Student: The target is a YwqJ-like deaminase, possibly just one domain of it: MQHEPGTLLYDPATDKVGEYQDRSGPYAMLRPVGGGREWQADPTALRPATTQERLSAGVRAANQRARTDAPFLVDIGAPRPPVPTPDCAECVDLAARRADARATHDYSAETDANVLLRSHQRREHQD

The starting design is a 65-residue minibinder: SLEERRRRRERLVAHAQRIYDRLKREGKLSPDQEKLGRGFFKDVEDNPDALDLGPVVEQFLSELQ

Folding the sequences together gives this model.
Amino acid sequence: MQHEPGTLLYDPATDKVGEYQDRSGPYAMLRPVGGGREWQADPTALRPATTQERLSAGVRAANQRARTDAPFLVDIGAPRPPVPTPDCAECVDLAARRADARATHDYSAETDANVLLRSHQRREHQD
Amino acid sequence: SLEERRRRRERLVAHAQRIYDRLKREGKLSPDQEKLGRGFFKDVEDNPDALDLGPVVEQFLSELQ
């Protein structure tokens, strides 16, 4: 079965998760999570990555960016940004932190704020 | 700065840990979700230089909730 471009697949030959790009002759071309040089894989050996494998690859990609001092982002899809509740001081504070992150183009800080705000709203504002 | 990024990482991981521990105490995690959490926090612990964890933490929490 052909995979959609962007699907995260596990390659048992390298014990790595990669993002499916395209087929090149007899090979599937996979890109490392977080970017980098593509590699050739046997398309018949590939399978969708498990959730654990996808998360592990994301942690490793974040580690690789720190080591290379390169600002690569993990593109694993993000939920829509949470909408703050106006009368809640915690929502307002978290939204302000998010706005500051957006203004400085700091994707990591923006994502952190989204996680905190979403968790706060789920606990306190699910009325 | 690098120091600021480390502090954000620590706060985010601590936040995720608190949510996971709460859900586990409340019996709201399946066995697969408990295993996922154990693996996730081990990976984070094994990669202390992985500072930009926001996207992966967001994905992890979405799997629990």

Where does it sit?

Tutor: Mainly against two helical stretches of the target, Thr51 to Arg67 and Tyr107 to Arg122, beside a loop containing Pro79. Structures and binding effects here are all predictions, which may be mistaken.

Student: In the binder's third helix, Val57 grazes target Val115. What does p.Val57Asp do?

Tutor: It greatly underperforms in silico, with no reliable placement on the target. A charge may be costly in these nonpolar surroundings. We keep the starting design.

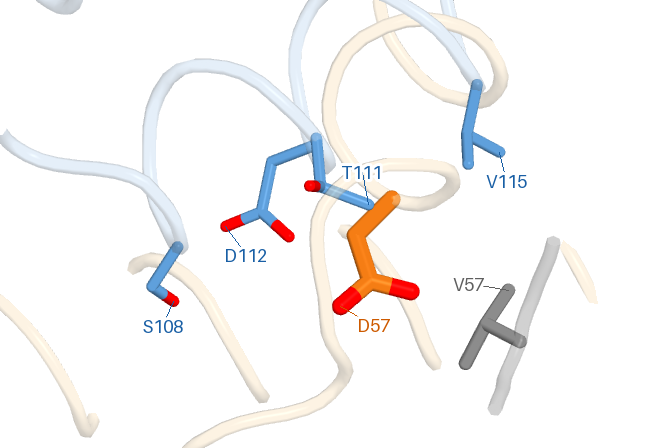
The p.Val57Asp mutant on the earlier pose near target Thr111, Asp112 and Val115, with the old side chain gray, the new orange and target residues blue. Here and below, any dashes link polar atoms that lie close in one sampled model; the text goes by what most predictions agree on, which may be fewer bonds.

Student: What about p.Gly54Arg with p.Val56Phe, in the same helix? Gly54 brushes target Thr111 and Val115; Val56 rests on target Leu55, Gly58 and Val59.

Tutor: The pair is predicted to improve binding and becomes the best design so far. The binder shifts. Its Arg54 meets target Tyr107 and forms a salt bridge with Glu110, while Phe56 extends to the target's Gly77–Pro79 loop. Either the charge pairing or the broader packing could be responsible.

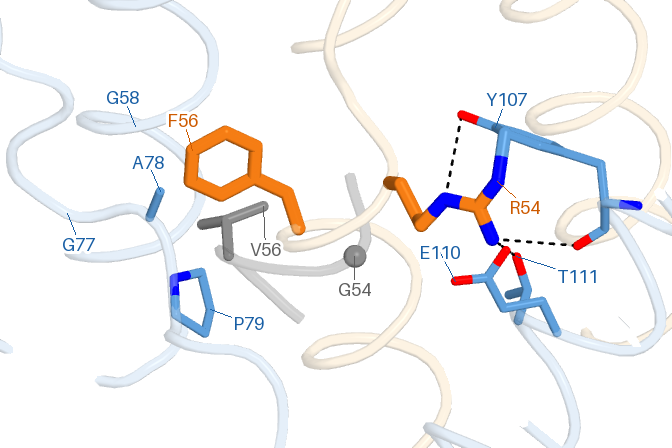
Mutations p.Val56Phe and p.Gly54Arg near target Gly58, Pro79, Tyr107 and Glu110.

Student: How do p.Leu36Ile, p.Pro55Lys and p.Glu58Pro fare? Leu36, in the second helix, touches target Thr51 and Gln52, and Pro55 touches target Pro79. Glu58 bonds with target Asn114 and Arg118.

Tutor: The calculation strongly disfavors them and finds no dependable pose. Proline at 58 removes a charge and could distort the helix, but it isn't tested alone.

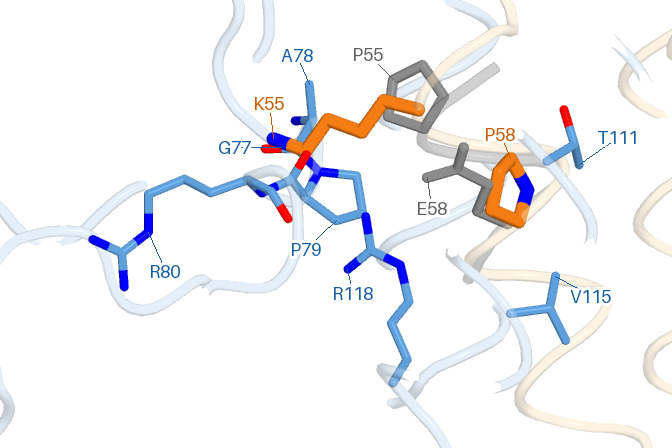
Mutations p.Glu58Pro and p.Pro55Lys on the earlier pose near target Pro79, Thr111 and Arg118.

Student: And p.Asp43Gln, p.Asn47Phe and p.Glu63Gln? Asp43 hydrogen-bonds to target Ser56, loop residue Asn47 lies against target Val59, Arg60 and Asn63, and Glu63 pairs with target Arg122.

Tutor: This mutant ranks far worse, and its position is uncertain. Losing two negative charges near an arginine-rich surface may hurt, as may the bulky ring.

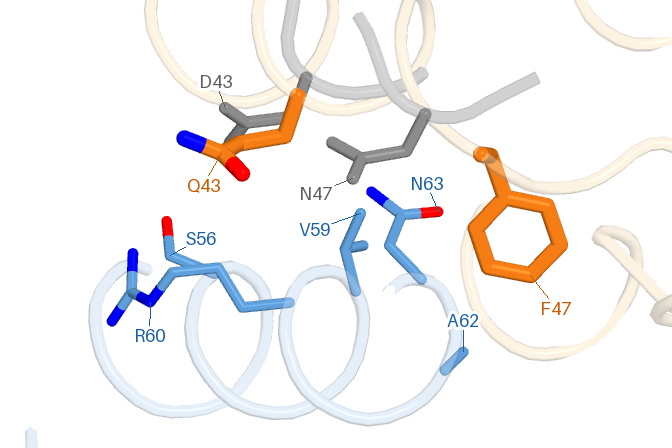
Mutations p.Asn47Phe and p.Asp43Gln near target Ser56, Arg60 and Asn63.

Student: Take p.Ile19Lys, p.Pro48Ser and p.Phe56His. Ile19 and Pro48 skim target Asp112 and Asn63, respectively; Phe56 spans the target's Leu55–Val59 patch and loop.

Tutor: Predicted binding is about unchanged, so they aren't adopted. His56 keeps only target Gly58 and Val59, while Lys19 gains a salt bridge to target Asp112. Gain and loss may cancel.

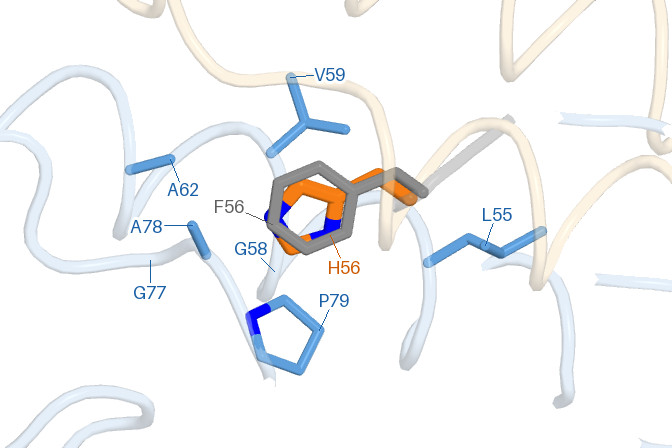
Mutation p.Phe56His near target Leu55, Gly58, Val59 and Pro79.

Student: What of p.His15Met, p.Leu36Tyr and p.Arg54Leu? His15, in the first helix, hydrogen-bonds to target Asp112. Leu36 meets target Thr51 and Gln52, and binder Arg54 pairs with target Glu110.

Tutor: They make a much poorer predicted binder, without a convincing pose. Methionine and leucine cannot supply those polar bonds, though tyrosine's bulk could also matter.

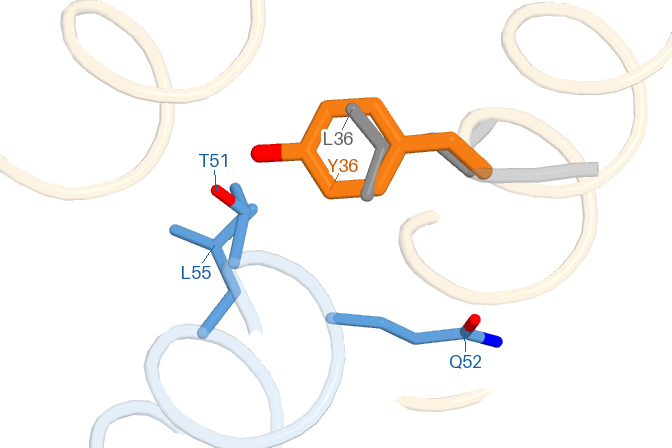
Mutation p.Leu36Tyr on the earlier pose near target Thr51, Gln52 and Leu55.

Student: How about p.Lys24Ala, p.Asp49Asn and p.Gln65Phe? Lys24 has no lasting contact, loop residue Asp49 pairs with target Arg67, and terminal Gln65 touches target Val115 and Ser119.

Tutor: The mutant outperforms in silico, so all three carry forward. Ala24 stays clear. Asn49 loses the salt bridge but keeps a backbone hydrogen bond to target Asn63. Phe65 rests on target Val115, with a backbone bond to Arg123. Covering valine with a ring plausibly helps, but credit can't be divided.

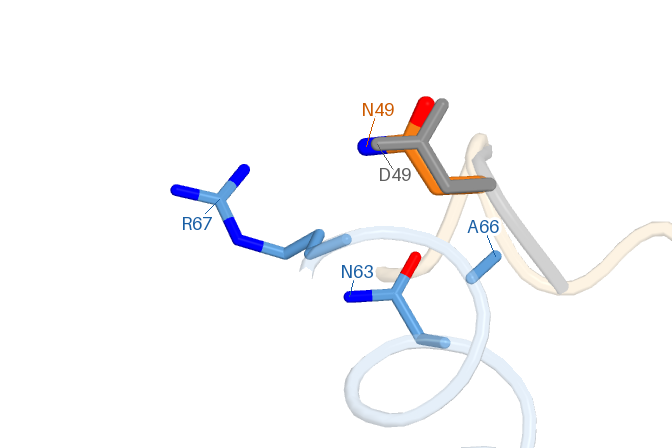
Mutation p.Asp49Asn near target Asn63, Ala66 and Arg67.

Student: Consider p.Ala50Leu with p.Phe56Thr. Ala50, in the loop, nestles against target Ala62 and Asn63; Phe56 covers target Leu55, Gly58, Val59, Ala78 and Pro79.

Tutor: They are predicted to impair binding severely, leaving no trustworthy pose. Leucine may crowd a tight spot, and threonine offers much less surface than a ring.

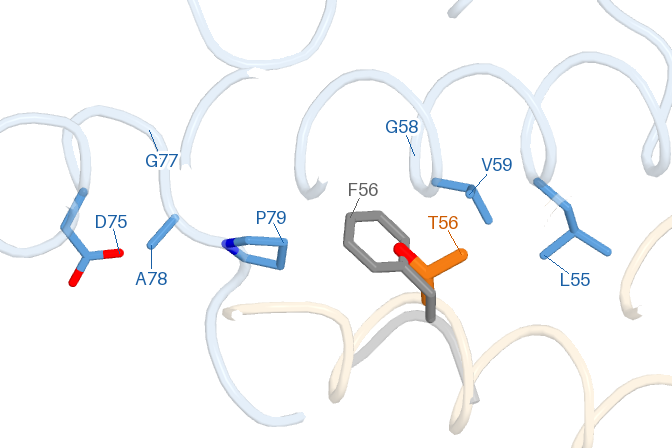
Mutation p.Phe56Thr near target Leu55, Gly58, Val59 and Pro79.

Student: Ser62, late in the third helix, touches target Arg118 and hydrogen-bonds to Arg122. What does p.Ser62Asp do?

Tutor: It ranks better and joins the best design so far. Asp62 forms a salt bridge with target Arg118, the likely benefit of this lone mutation. Other contacts adjust too, with Phe56 moving from target Ala78 and Pro79 to Ile76.

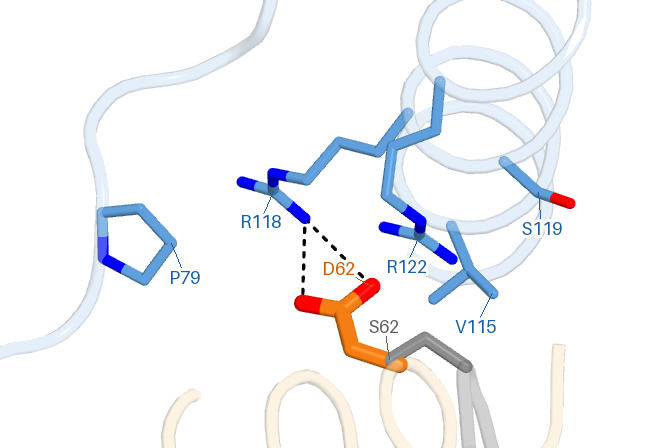
Mutation p.Ser62Asp near target Arg118, Ser119 and Arg122.

Student: And p.Asp43Glu, p.Glu58Ile and p.Gln59Val? Asp43 bonds with target Ser56 and Arg60, Glu58 with target Asn114 and Arg118, and Gln59 lies on target Ile76, Ala78 and Pro79.

Tutor: This combination underperforms badly in silico. Glu43 preserves its bonds, and Val59 packs against target Leu55, Ile76 and Ala78. Ile58 has no persistent contact, making the loss of glutamate the leading suspect.

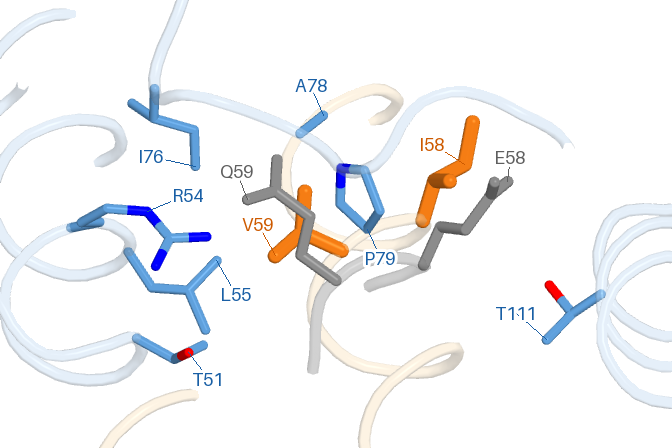
Mutations p.Gln59Val and p.Glu58Ile near target Leu55, Ile76, Ala78 and Thr111.

Student: What about p.Leu12Phe with p.Asn47Gln? Leu12, in the first helix, grazes target Ser108 and Thr111; Asn47 sits against target Val59, Arg60 and Asn63.

Tutor: The result is a poorer predicted binder. Phe12 reaches target Tyr107, and Gln47 keeps the same neighbors while hydrogen-bonding to target Asn63. These contacts don't explain the decline.

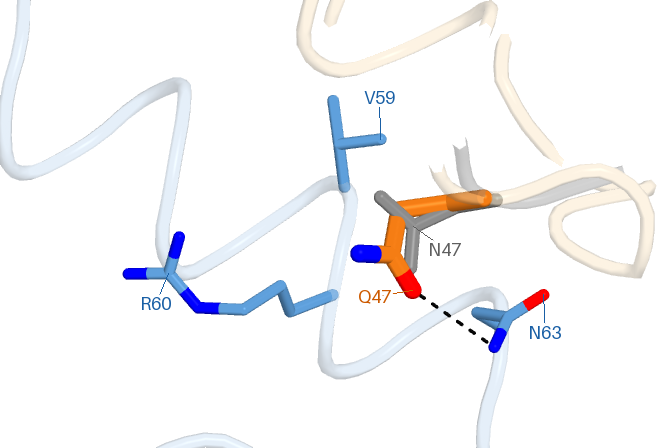
Mutation p.Asn47Gln near target Val59, Arg60 and Asn63.

Student: Suppose p.Leu12Phe comes with p.Arg54Leu. Leu12 again skims target Ser108 and Thr111, and binder Arg54 engages target Tyr107 and Glu110.

Tutor: That ranks far worse. Both new side chains touch target Tyr107, but the salt bridge to Glu110 is gone. Packing alone apparently cannot replace it.

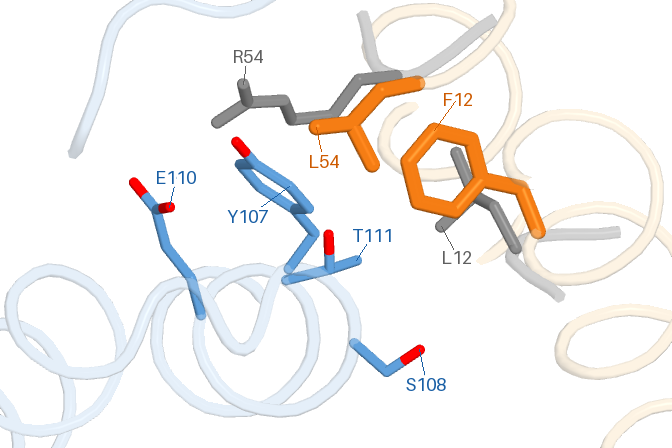
Mutations p.Arg54Leu and p.Leu12Phe near target Tyr107, Ser108 and Glu110.

Student: And p.Leu12Phe with p.Leu51Ser and p.Gln59Ile? Leu12 makes those same light contacts, loop residue Leu51 has no steady partner, and Gln59 lies on the target's loop.

Tutor: The calculation favors this mutant, now the best design so far. Phe12 meets target Tyr107, Ser51 stays free, and Ile59 packs against target Leu55, Ile76 and Ala78, a fittingly nonpolar patch. Phe12 is evidently tolerated, which casts suspicion on its earlier partners.

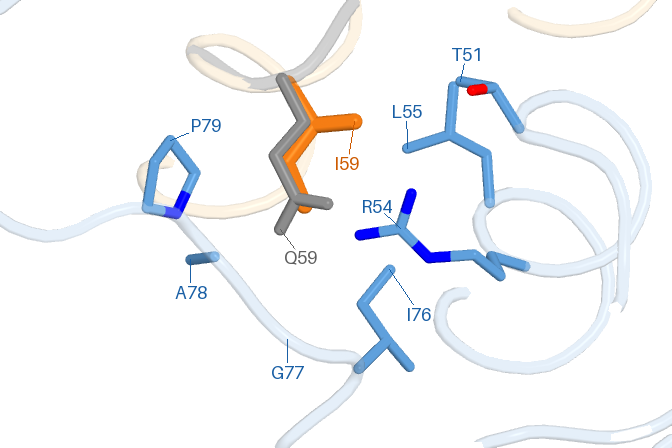
Mutation p.Gln59Ile near target Leu55, Ile76 and Ala78.

Student: How do p.Leu36Ala, p.Arg54Glu and p.Phe65Leu fare? Leu36 touches target Gln52, binder Arg54 engages target Tyr107 and Glu110, and Phe65 covers target Val115 and Leu116.

Tutor: Binding is predicted to be heavily impaired. Ala36 still meets target Gln52, but Leu65 loses target Leu116 and Glu54 has no stable contact. Target Glu110 probably repels the reversed charge.

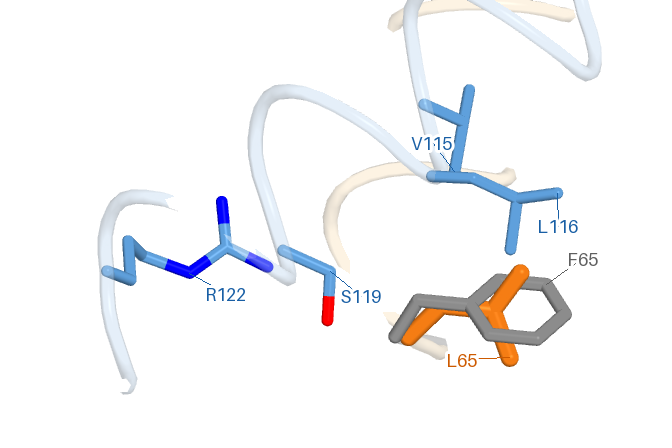
Mutation p.Phe65Leu near target Val115, Leu116, Ser119 and Arg122.

Student: What of p.Arg54Thr, p.Glu58Asp and p.Phe65Leu? Binder Arg54 and Phe65 start with those same partners; Glu58 contacts target Thr111, Asn114 and Arg118.

Tutor: They are strongly disfavored by the calculation. Thr54 disengages, Asp58 keeps only the salt bridge to target Arg118, and Leu65 keeps only target Val115. Smaller side chains may simply fall short.

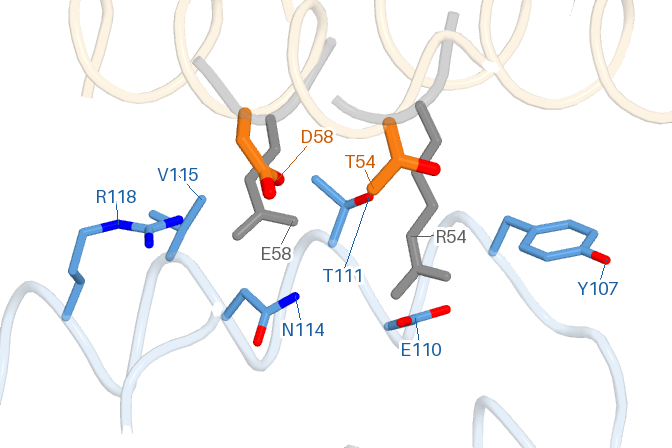
Mutations p.Glu58Asp and p.Arg54Thr near target Glu110, Asn114 and Arg118.

Student: Take p.Lys35His, p.Phe40Tyr and p.Glu58Asp. In the second helix, Lys35 brushes target Gln52 and Phe40 rests on target Leu55. Glu58 bonds with target Asn114 and Arg118.

Tutor: This is a far poorer predicted binder, with no credible placement. Aspartate's shorter reach or tyrosine's hydroxyl in nonpolar surroundings could be to blame.

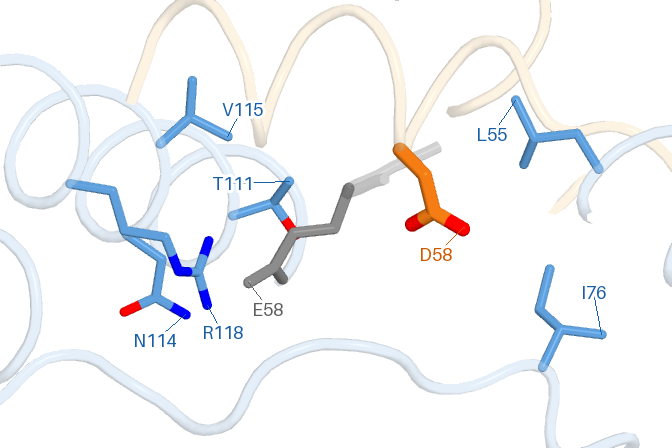
Mutation p.Glu58Asp on the earlier pose near target Thr111, Asn114 and Arg118.

Student: And p.Lys35Glu, p.Ile59Phe and p.Phe65Val? Lys35 grazes target Gln52, Ile59 meets target Leu55, Ile76 and Ala78, and Phe65 covers target Val115 and Leu116.

Tutor: The mutant underperforms in silico. Glu35 remains peripheral. Phe59 adds target Thr51 and Arg54, but binder Glu63 loses its hydrogen bond to that threonine, and Val65 retains only target Val115. Lost terminal contacts may outweigh the added packing.

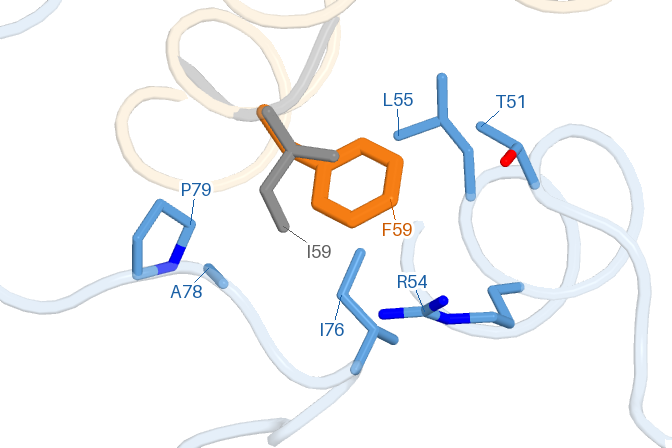
Mutation p.Ile59Phe near target Thr51, Arg54, Leu55 and Ile76.

Student: What does p.Phe65Leu do alone? Besides covering target Val115 and Leu116, Phe65 makes backbone hydrogen bonds to Ser119 and Arg122.

Tutor: It ranks worse and isn't kept. Leu65 holds target Val115, with backbone bonds to Ser119 and Arg123, but loses Leu116, suggesting that the ring's reach matters. The steeper falls in earlier Leu65 mutants probably involve the accompanying mutations.

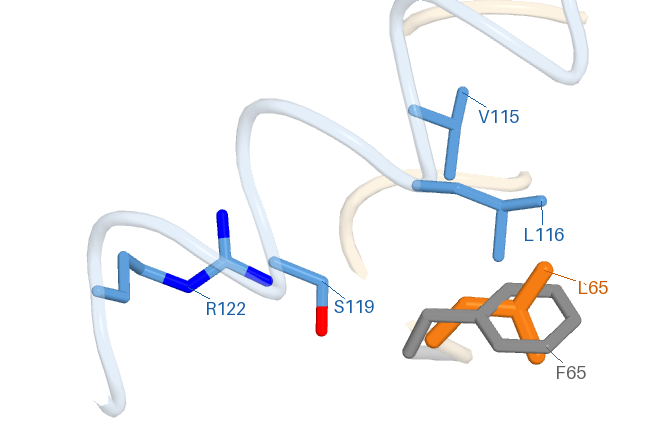
Mutation p.Phe65Leu near target Val115, Leu116, Ser119 and Arg122.

Student: Which design is best overall?

Tutor: The one combining p.Leu12Phe, p.Lys24Ala, p.Asp49Asn, p.Leu51Ser, p.Gly54Arg, p.Val56Phe, p.Gln59Ile, p.Ser62Asp and p.Gln65Phe. It far outperforms the start in silico, with a confidently predicted interface: SLEERRRRRERFVAHAQRIYDRLAREGKLSPDQEKLGRGFFKDVEDNPNASDLRPFVEIFLDELF

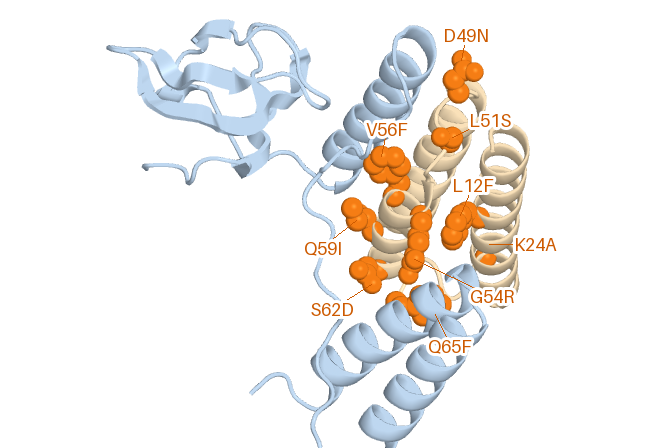
The final complex, with the target pale blue, the binder pale orange and side chains differing from the start as orange spheres.

Student: So what does this target want from a binder?

Tutor: The predictions favor a third helix that combines nonpolar packing with matched charges. Binder Phe56 and Ile59 cover the patch around target Leu55 and Ile76, and terminal Phe65 spans target Val115 and Leu116. Binder Arg54 pairs with target Glu110, while Glu58 and Asp62 pair with target Arg118, the longer glutamate also reaching Asn114.

Around these, binder Phe12 meets target Tyr107, and His15, Asp43 and Asn47 hydrogen-bond to target Asp112, Ser56 and Asn63, respectively. Small Ala50 fits beside target Ala62.

Single mutations give the clearest evidence, favoring aspartate over serine at 62, phenylalanine over leucine at 65, and valine over aspartate at 57. More tentatively, since those mutations come in groups, the predictions argue against removing the positive charge at 54, shortening or neutralizing Glu58, and replacing the ring at 56 with a small polar side chain.